User: The target is a DinB-like domain-containing protein from Bacteria, and the binder is a 78-residue minibinder.
Target sequence: MPDDRALREQLIQLVRGGHAHATFDQAIRDFPPGRMGVRPPGAEHSAWELLEHMRLAQNDILRFSQSADWVSPEFPGGYWPKAPAPKKPGDWSDSVRAFHQDLAEFEALVRDPAQDLYRKFPWGDGQTLLREALLIADHNSYHLGQLVLVRRLLGSWPE
Starting binder: DDDPEERLERRKARVRSLFEPGEAESFIAILNEAAAKGLSDDEIAERAAEVMARMPMFSRHFRSKDAQREAVRRLLDR
What does the binding site look like?

Advisor: It is a mostly helical surface with three characters. Target residues Phe75, Pro76 and Tyr79 form a greasy patch, His53, His139 and His143 form a histidine cluster, and Asp60 adds negative charge beside Phe64. The starting binder lays Leu18, Phe19, Met57, Phe58 and His61 around the greasy patch, points Glu20 at the histidines, and pairs Arg60 with Asp60. All of this is computed, not measured: the structures are models, and each change is judged by how confidently a structure prediction model places the interface. Whether any version really binds is unknown.

User: Start with L75F. What does Leu75 do beforehand?

Advisor: It sits on the binder's last helix, only grazing the target's Pro76. The mutant is a better predicted binder, so Phe75 is carried forward. Yet the new ring also only grazes Pro76. Elsewhere, the binder's Pro56 now packs on the target's Leu135, and Arg60 on Gln127. These contacts don't clearly explain the gain.

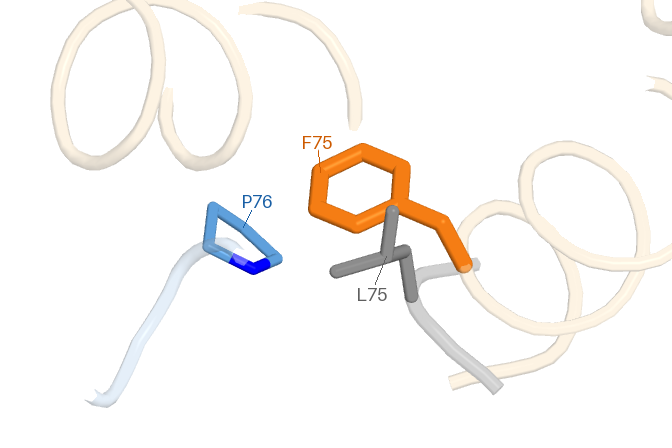
L75F on the binder, with the old side chain in gray, the new one in orange and the target's Pro76 in blue. Each close-up shows one of several predicted models, with close polar atoms joined by dashes; a bond that most other predictions lack is treated as absent in the text.

User: Next is F19Q, in the loop after the first helix.

Advisor: Phe19 packs on the target's Phe75 and Pro76. The change is predicted to be strongly deleterious, and the running best keeps Phe19. The model no longer places residue 19 with confidence. Probably a polar amide is a poor replacement for a greasy ring on this patch.

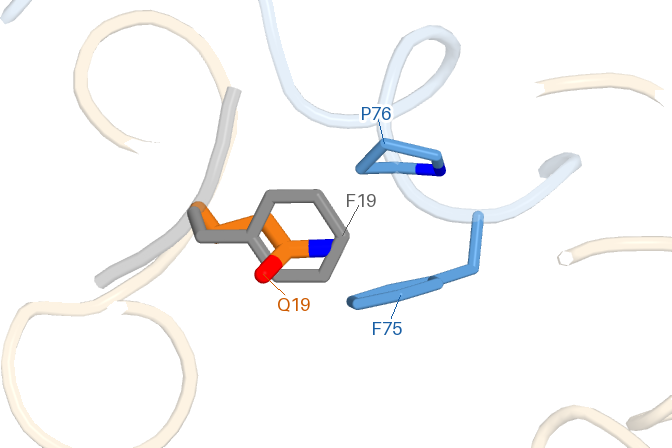
F19Q on the binder, beside the target's Phe75 and Pro76.

User: And S17Q, on the first helix?

Advisor: Ser17 touches the target through its backbone, which hydrogen-bonds to His45. The change is predicted to be neutral, and the running best stays as it is. Gln17 keeps that bond and adds one from its side chain to the backbone of Glu44, while the binder's Arg60 loses its packing on Gln127. The extra bond may simply be worth little at this edge.

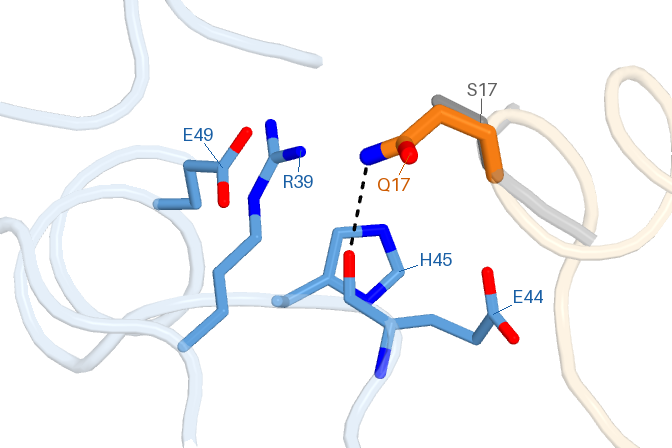
S17Q on the binder, near the target's Glu44 and His45.

User: What about L18F, one residue along?

Advisor: Leu18 packs on the target's Pro76, and its backbone hydrogen-bonds to Trp80. Predicted affinity is far lower with phenylalanine, so Leu18 stays. On paper Phe18 touches more, packing on Pro76, Gly77 and Trp80 with the backbone bond intact. Arg60, though, loses its hydrogen bond to the target's Ser72. The bulkier ring may fit less well here, but the contacts alone don't account for so large a drop.

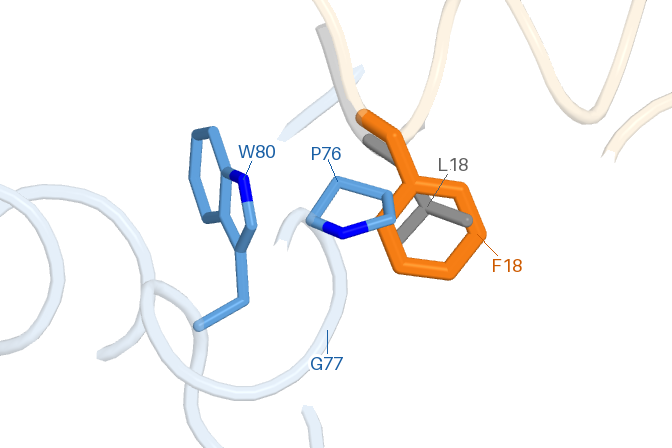
L18F on the binder, with the target's Pro76, Gly77 and Trp80.

User: Now M52I, on the third helix.

Advisor: Met52 just brushes the target's Phe75. The mutant is expected to be a weaker binder, and the running best keeps Met52. Ile52 does pack on Phe75, but the binder's Met57 loses its own packing there, and Arg60 loses both Ser72 and Gln127. One plausible reading is that the branched, stiffer side chain gains its contact at its neighbours' expense.

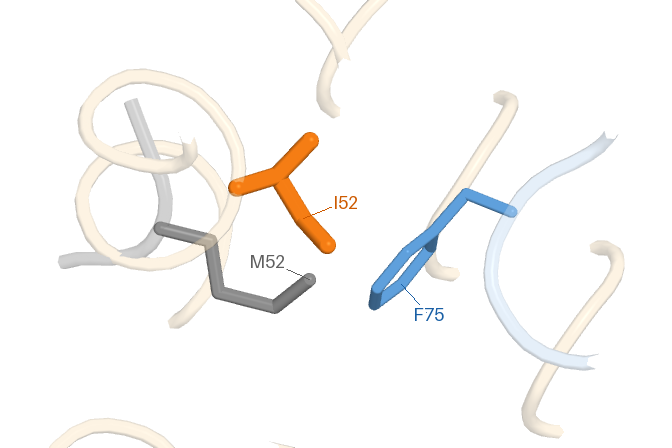
M52I on the binder, with the old binder laid onto the new pose, near the target's Phe75.

User: Then a double change, R16Q/P21I.

Advisor: Arg16 packs on the target's Glu44, and Pro21 on Tyr142. Together the changes are predicted to be severely harmful, and neither is kept. Neither new side chain is placed with confidence. Losing a positive charge near Glu44 could contribute, but the pair was changed together, so the blame can't be divided.

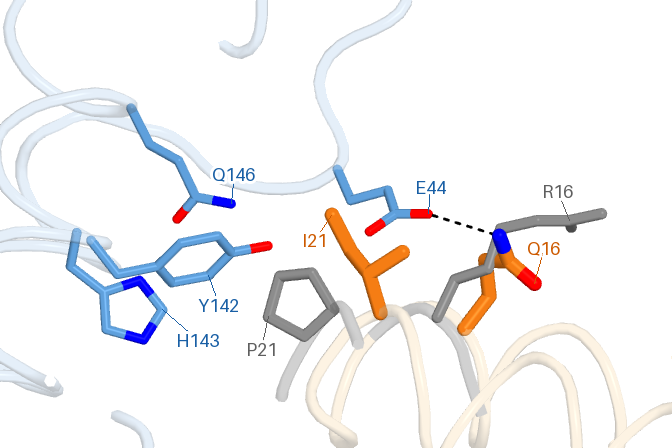
R16Q/P21I on the binder, with the target's Glu44 and Tyr142.

User: And R16H/R63L?

Advisor: Arg16 again packs on Glu44, while Arg63, in a loop, lies close to the target's Phe64, Trp123 and Gly124 without firm contact. This mutant is a far poorer predicted binder, so both arginines remain. Both replacements lack a confident placement. The pair gives up positive charge, a possible cost, but which change matters more is unknown.

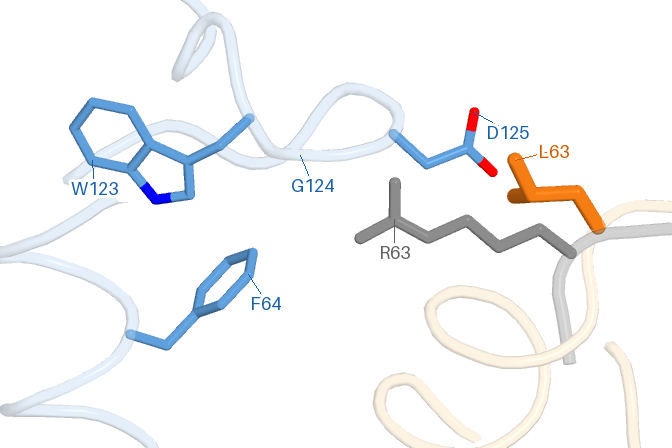
R63L from the R16H/R63L mutant, laid onto the earlier design's pose beside the target's Phe64, Trp123 and Gly124.

User: Turn to the histidine cluster: E20F.

Advisor: Glu20 hydrogen-bonds to all three target histidines, His53, His139 and His143. With phenylalanine, predicted affinity is far lower, and Glu20 stays. The ring has no confident position. It likely fails because it cannot replace the carboxylate's hydrogen bonds.

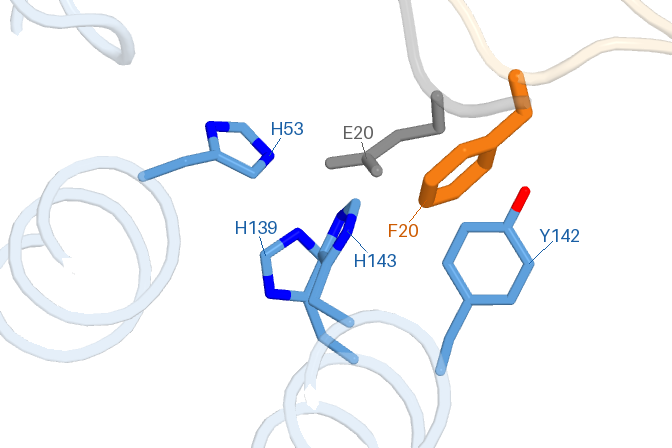
E20F on the binder, facing the target's His53, His139 and His143.

User: What if that residue is small and polar instead, as in E20S?

Advisor: The starting point is the same, with Glu20 bonded to the three histidines. This change too is predicted to be strongly deleterious, and the running best is unchanged. Ser20 isn't confidently placed either. Serine is polar but short and uncharged, so polarity alone seems not to be enough.

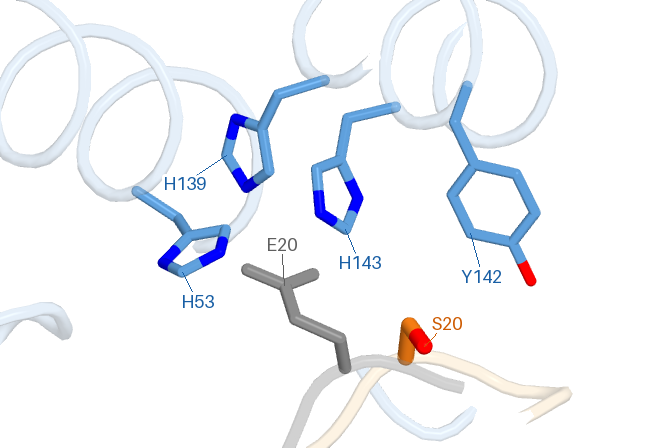
E20S on the binder, laid onto the earlier design's pose near the target's His53, His139 and His143.

User: On the fourth helix, M57F?

Advisor: Met57 packs on the target's Ile61, Phe75 and Tyr79. The mutant is expected to be a stronger binder, and Phe57 joins the running best. It keeps those three contacts and adds Ala57 and His139, and the binder's Arg63 now packs on Gly124. Arg60 loses Ser72 and Gln127, so the gain isn't free. A broad aromatic ring probably covers this greasy pocket more fully.

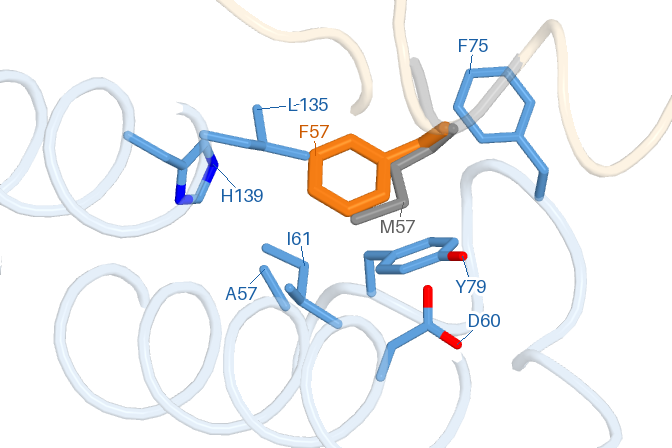
M57F on the binder, among the target's Ala57, Ile61, Phe75, Tyr79 and His139.

User: Back to the loop, with F19L.

Advisor: Phe19 still packs on the target's Phe75 and Pro76. Leucine is predicted to be harmless, no better and no worse, so Phe19 is retained. Leu19 packs on the same two residues. That suggests the position needs a greasy side chain, not specifically an aromatic one.

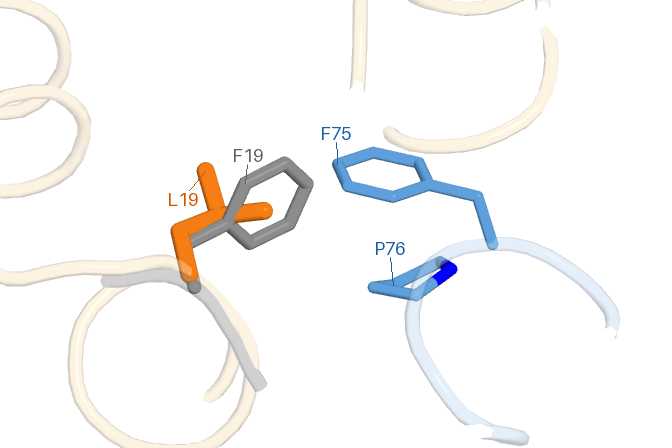
F19L on the binder, against the target's Phe75 and Pro76.

User: Another pair: P21D/H61Q.

Advisor: Pro21 packs on the target's Tyr142 and His143. His61 packs on Ser72, Phe75 and Tyr79, and its side chain hydrogen-bonds to the backbone of Pro73. The pair is predicted to be beneficial, and both changes are carried forward. Asp21 now hydrogen-bonds to Tyr142 and Gln146. Gln61 keeps the Pro73 bond and the Ser72 packing, and gains a hydrogen bond to Tyr79. Arg60 also regains Ser72 and Gln127. Added hydrogen bonding may help, but the two changes can't be credited separately.

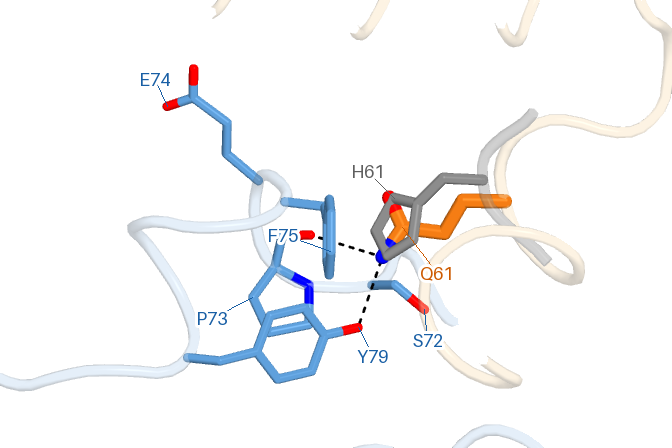
H61Q from the P21D/H61Q mutant, near the target's Ser72, Pro73 and Tyr79.

User: Does L18F behave differently in this new background?

Advisor: Leu18 now packs on the target's Pro76 and Trp80, with its backbone still bonded to Trp80. The mutant is again a poorer predicted binder, though by a smaller margin than before, and Leu18 stays. Phe18 packs on Pro76 and Gly77 and keeps the backbone bond, but loses its packing on Trp80. The larger ring again seems to suit this spot less well.

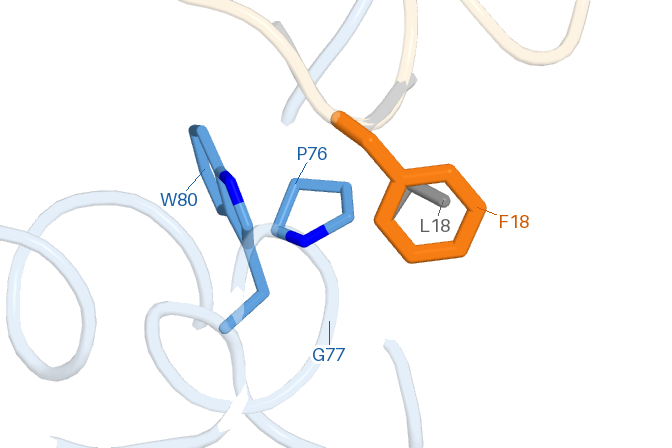
L18F on the updated binder, with the target's Pro76, Gly77 and Trp80.

User: And E20D, which keeps the charge?

Advisor: Glu20 is still bonded to His53, His139 and His143. Predicted affinity is lower with aspartate, though the fall is milder than with phenylalanine or serine, and Glu20 remains. Asp20 keeps His53 and His143 but loses His139. Its side chain is one carbon shorter, which probably limits its reach.

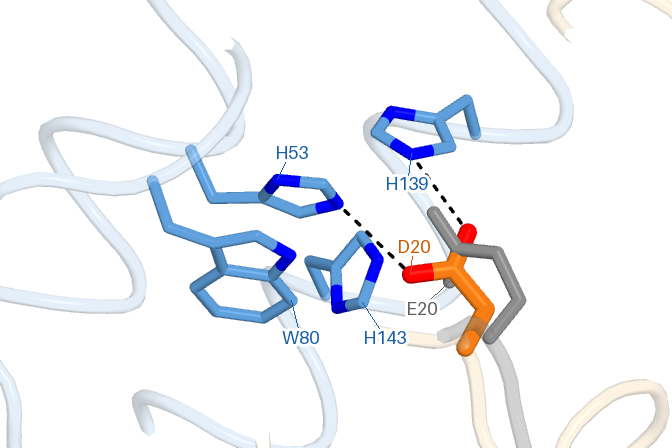
E20D on the binder, facing the target's His53, His139 and His143.

User: What about F58V?

Advisor: Phe58 packs on the target's Phe75. The change is predicted to be neutral, so the running best keeps phenylalanine. Val58 packs on Phe75 and also Tyr79, while neighbouring Phe57 trades Phe75 for Leu135. A smaller greasy side chain appears to serve about as well here.

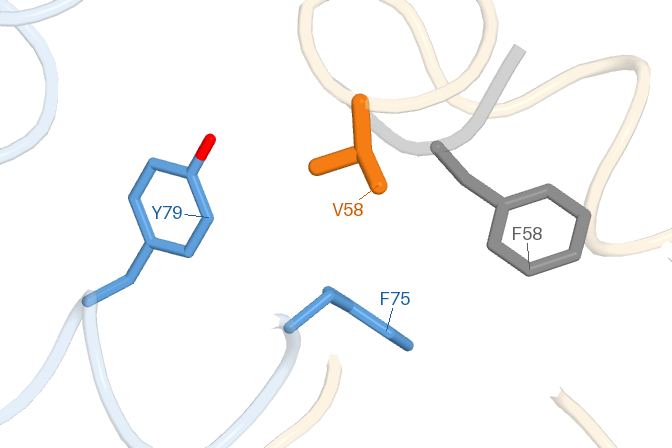
F58V on the binder, by the target's Phe75 and Tyr79.

User: And a charge reversal, R60E?

Advisor: Arg60 forms a salt bridge with the target's Asp60, hydrogen-bonds to Ser72, and packs on Phe64 and Gln127. The mutant is a far poorer predicted binder, and Arg60 is kept. Glu60 finds a salt bridge with Arg131, but it sits near Asp60 and Glu132, which are also negative. That repulsion likely outweighs the new pairing.

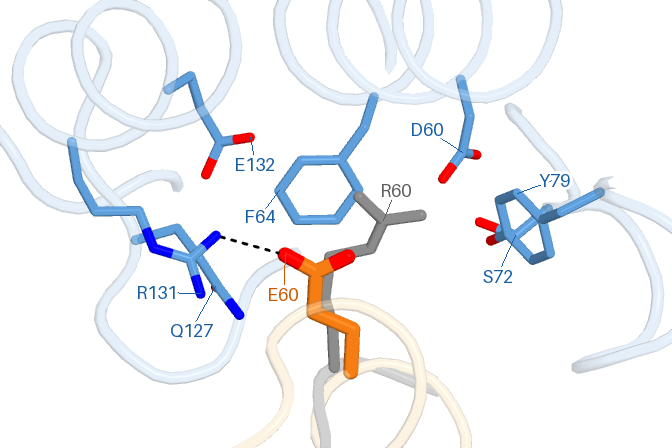
R60E on the binder, among the target's Asp60, Ser72, Arg131 and Glu132.

User: So which design stands at the end?

Advisor: The one carrying L75F, M57F and P21D/H61Q. It is predicted to be a far stronger binder than the start, with a confidently modelled interface.
Final binder: DDDPEERLERRKARVRSLFEDGEAESFIAILNEAAAKGLSDDEIAERAAEVMARMPFFSRQFRSKDAQREAVRRFLDR

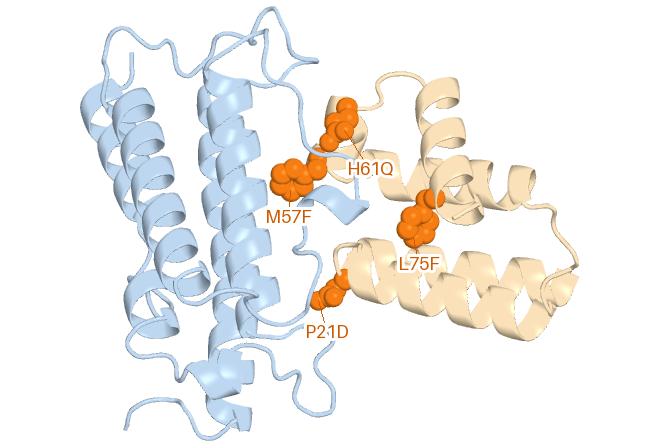
The whole final complex, with the target in pale blue, the binder in pale orange, and the side chains that differ from the start as orange spheres.

User: What, then, does this target want from a binder?

Advisor: The predictions favor a glutamate at binder position 20, facing the target's His53, His139 and His143. Aspartate is a weaker substitute, and serine or phenylalanine should be avoided. They also favor a positive residue at 60 to meet Asp60, and warn against negative charge there.

Around the target's Phe75, Pro76 and Tyr79, they favor greasy side chains, each suited to its place. Position 57 does better with phenylalanine than methionine. Position 19 accepts phenylalanine or leucine but not glutamine, and 58 accepts phenylalanine or valine. Position 18 prefers leucine to phenylalanine, and 52 prefers methionine to isoleucine, so more contact isn't automatically better.

Other lessons are looser. Aspartate at 21 with glutamine at 61 is favored as a pair. Arg16 looks worth keeping near Glu44, but it was only ever changed alongside another residue. Phenylalanine at 75 helps for reasons the contacts don't show, and position 17 tolerates either serine or glutamine.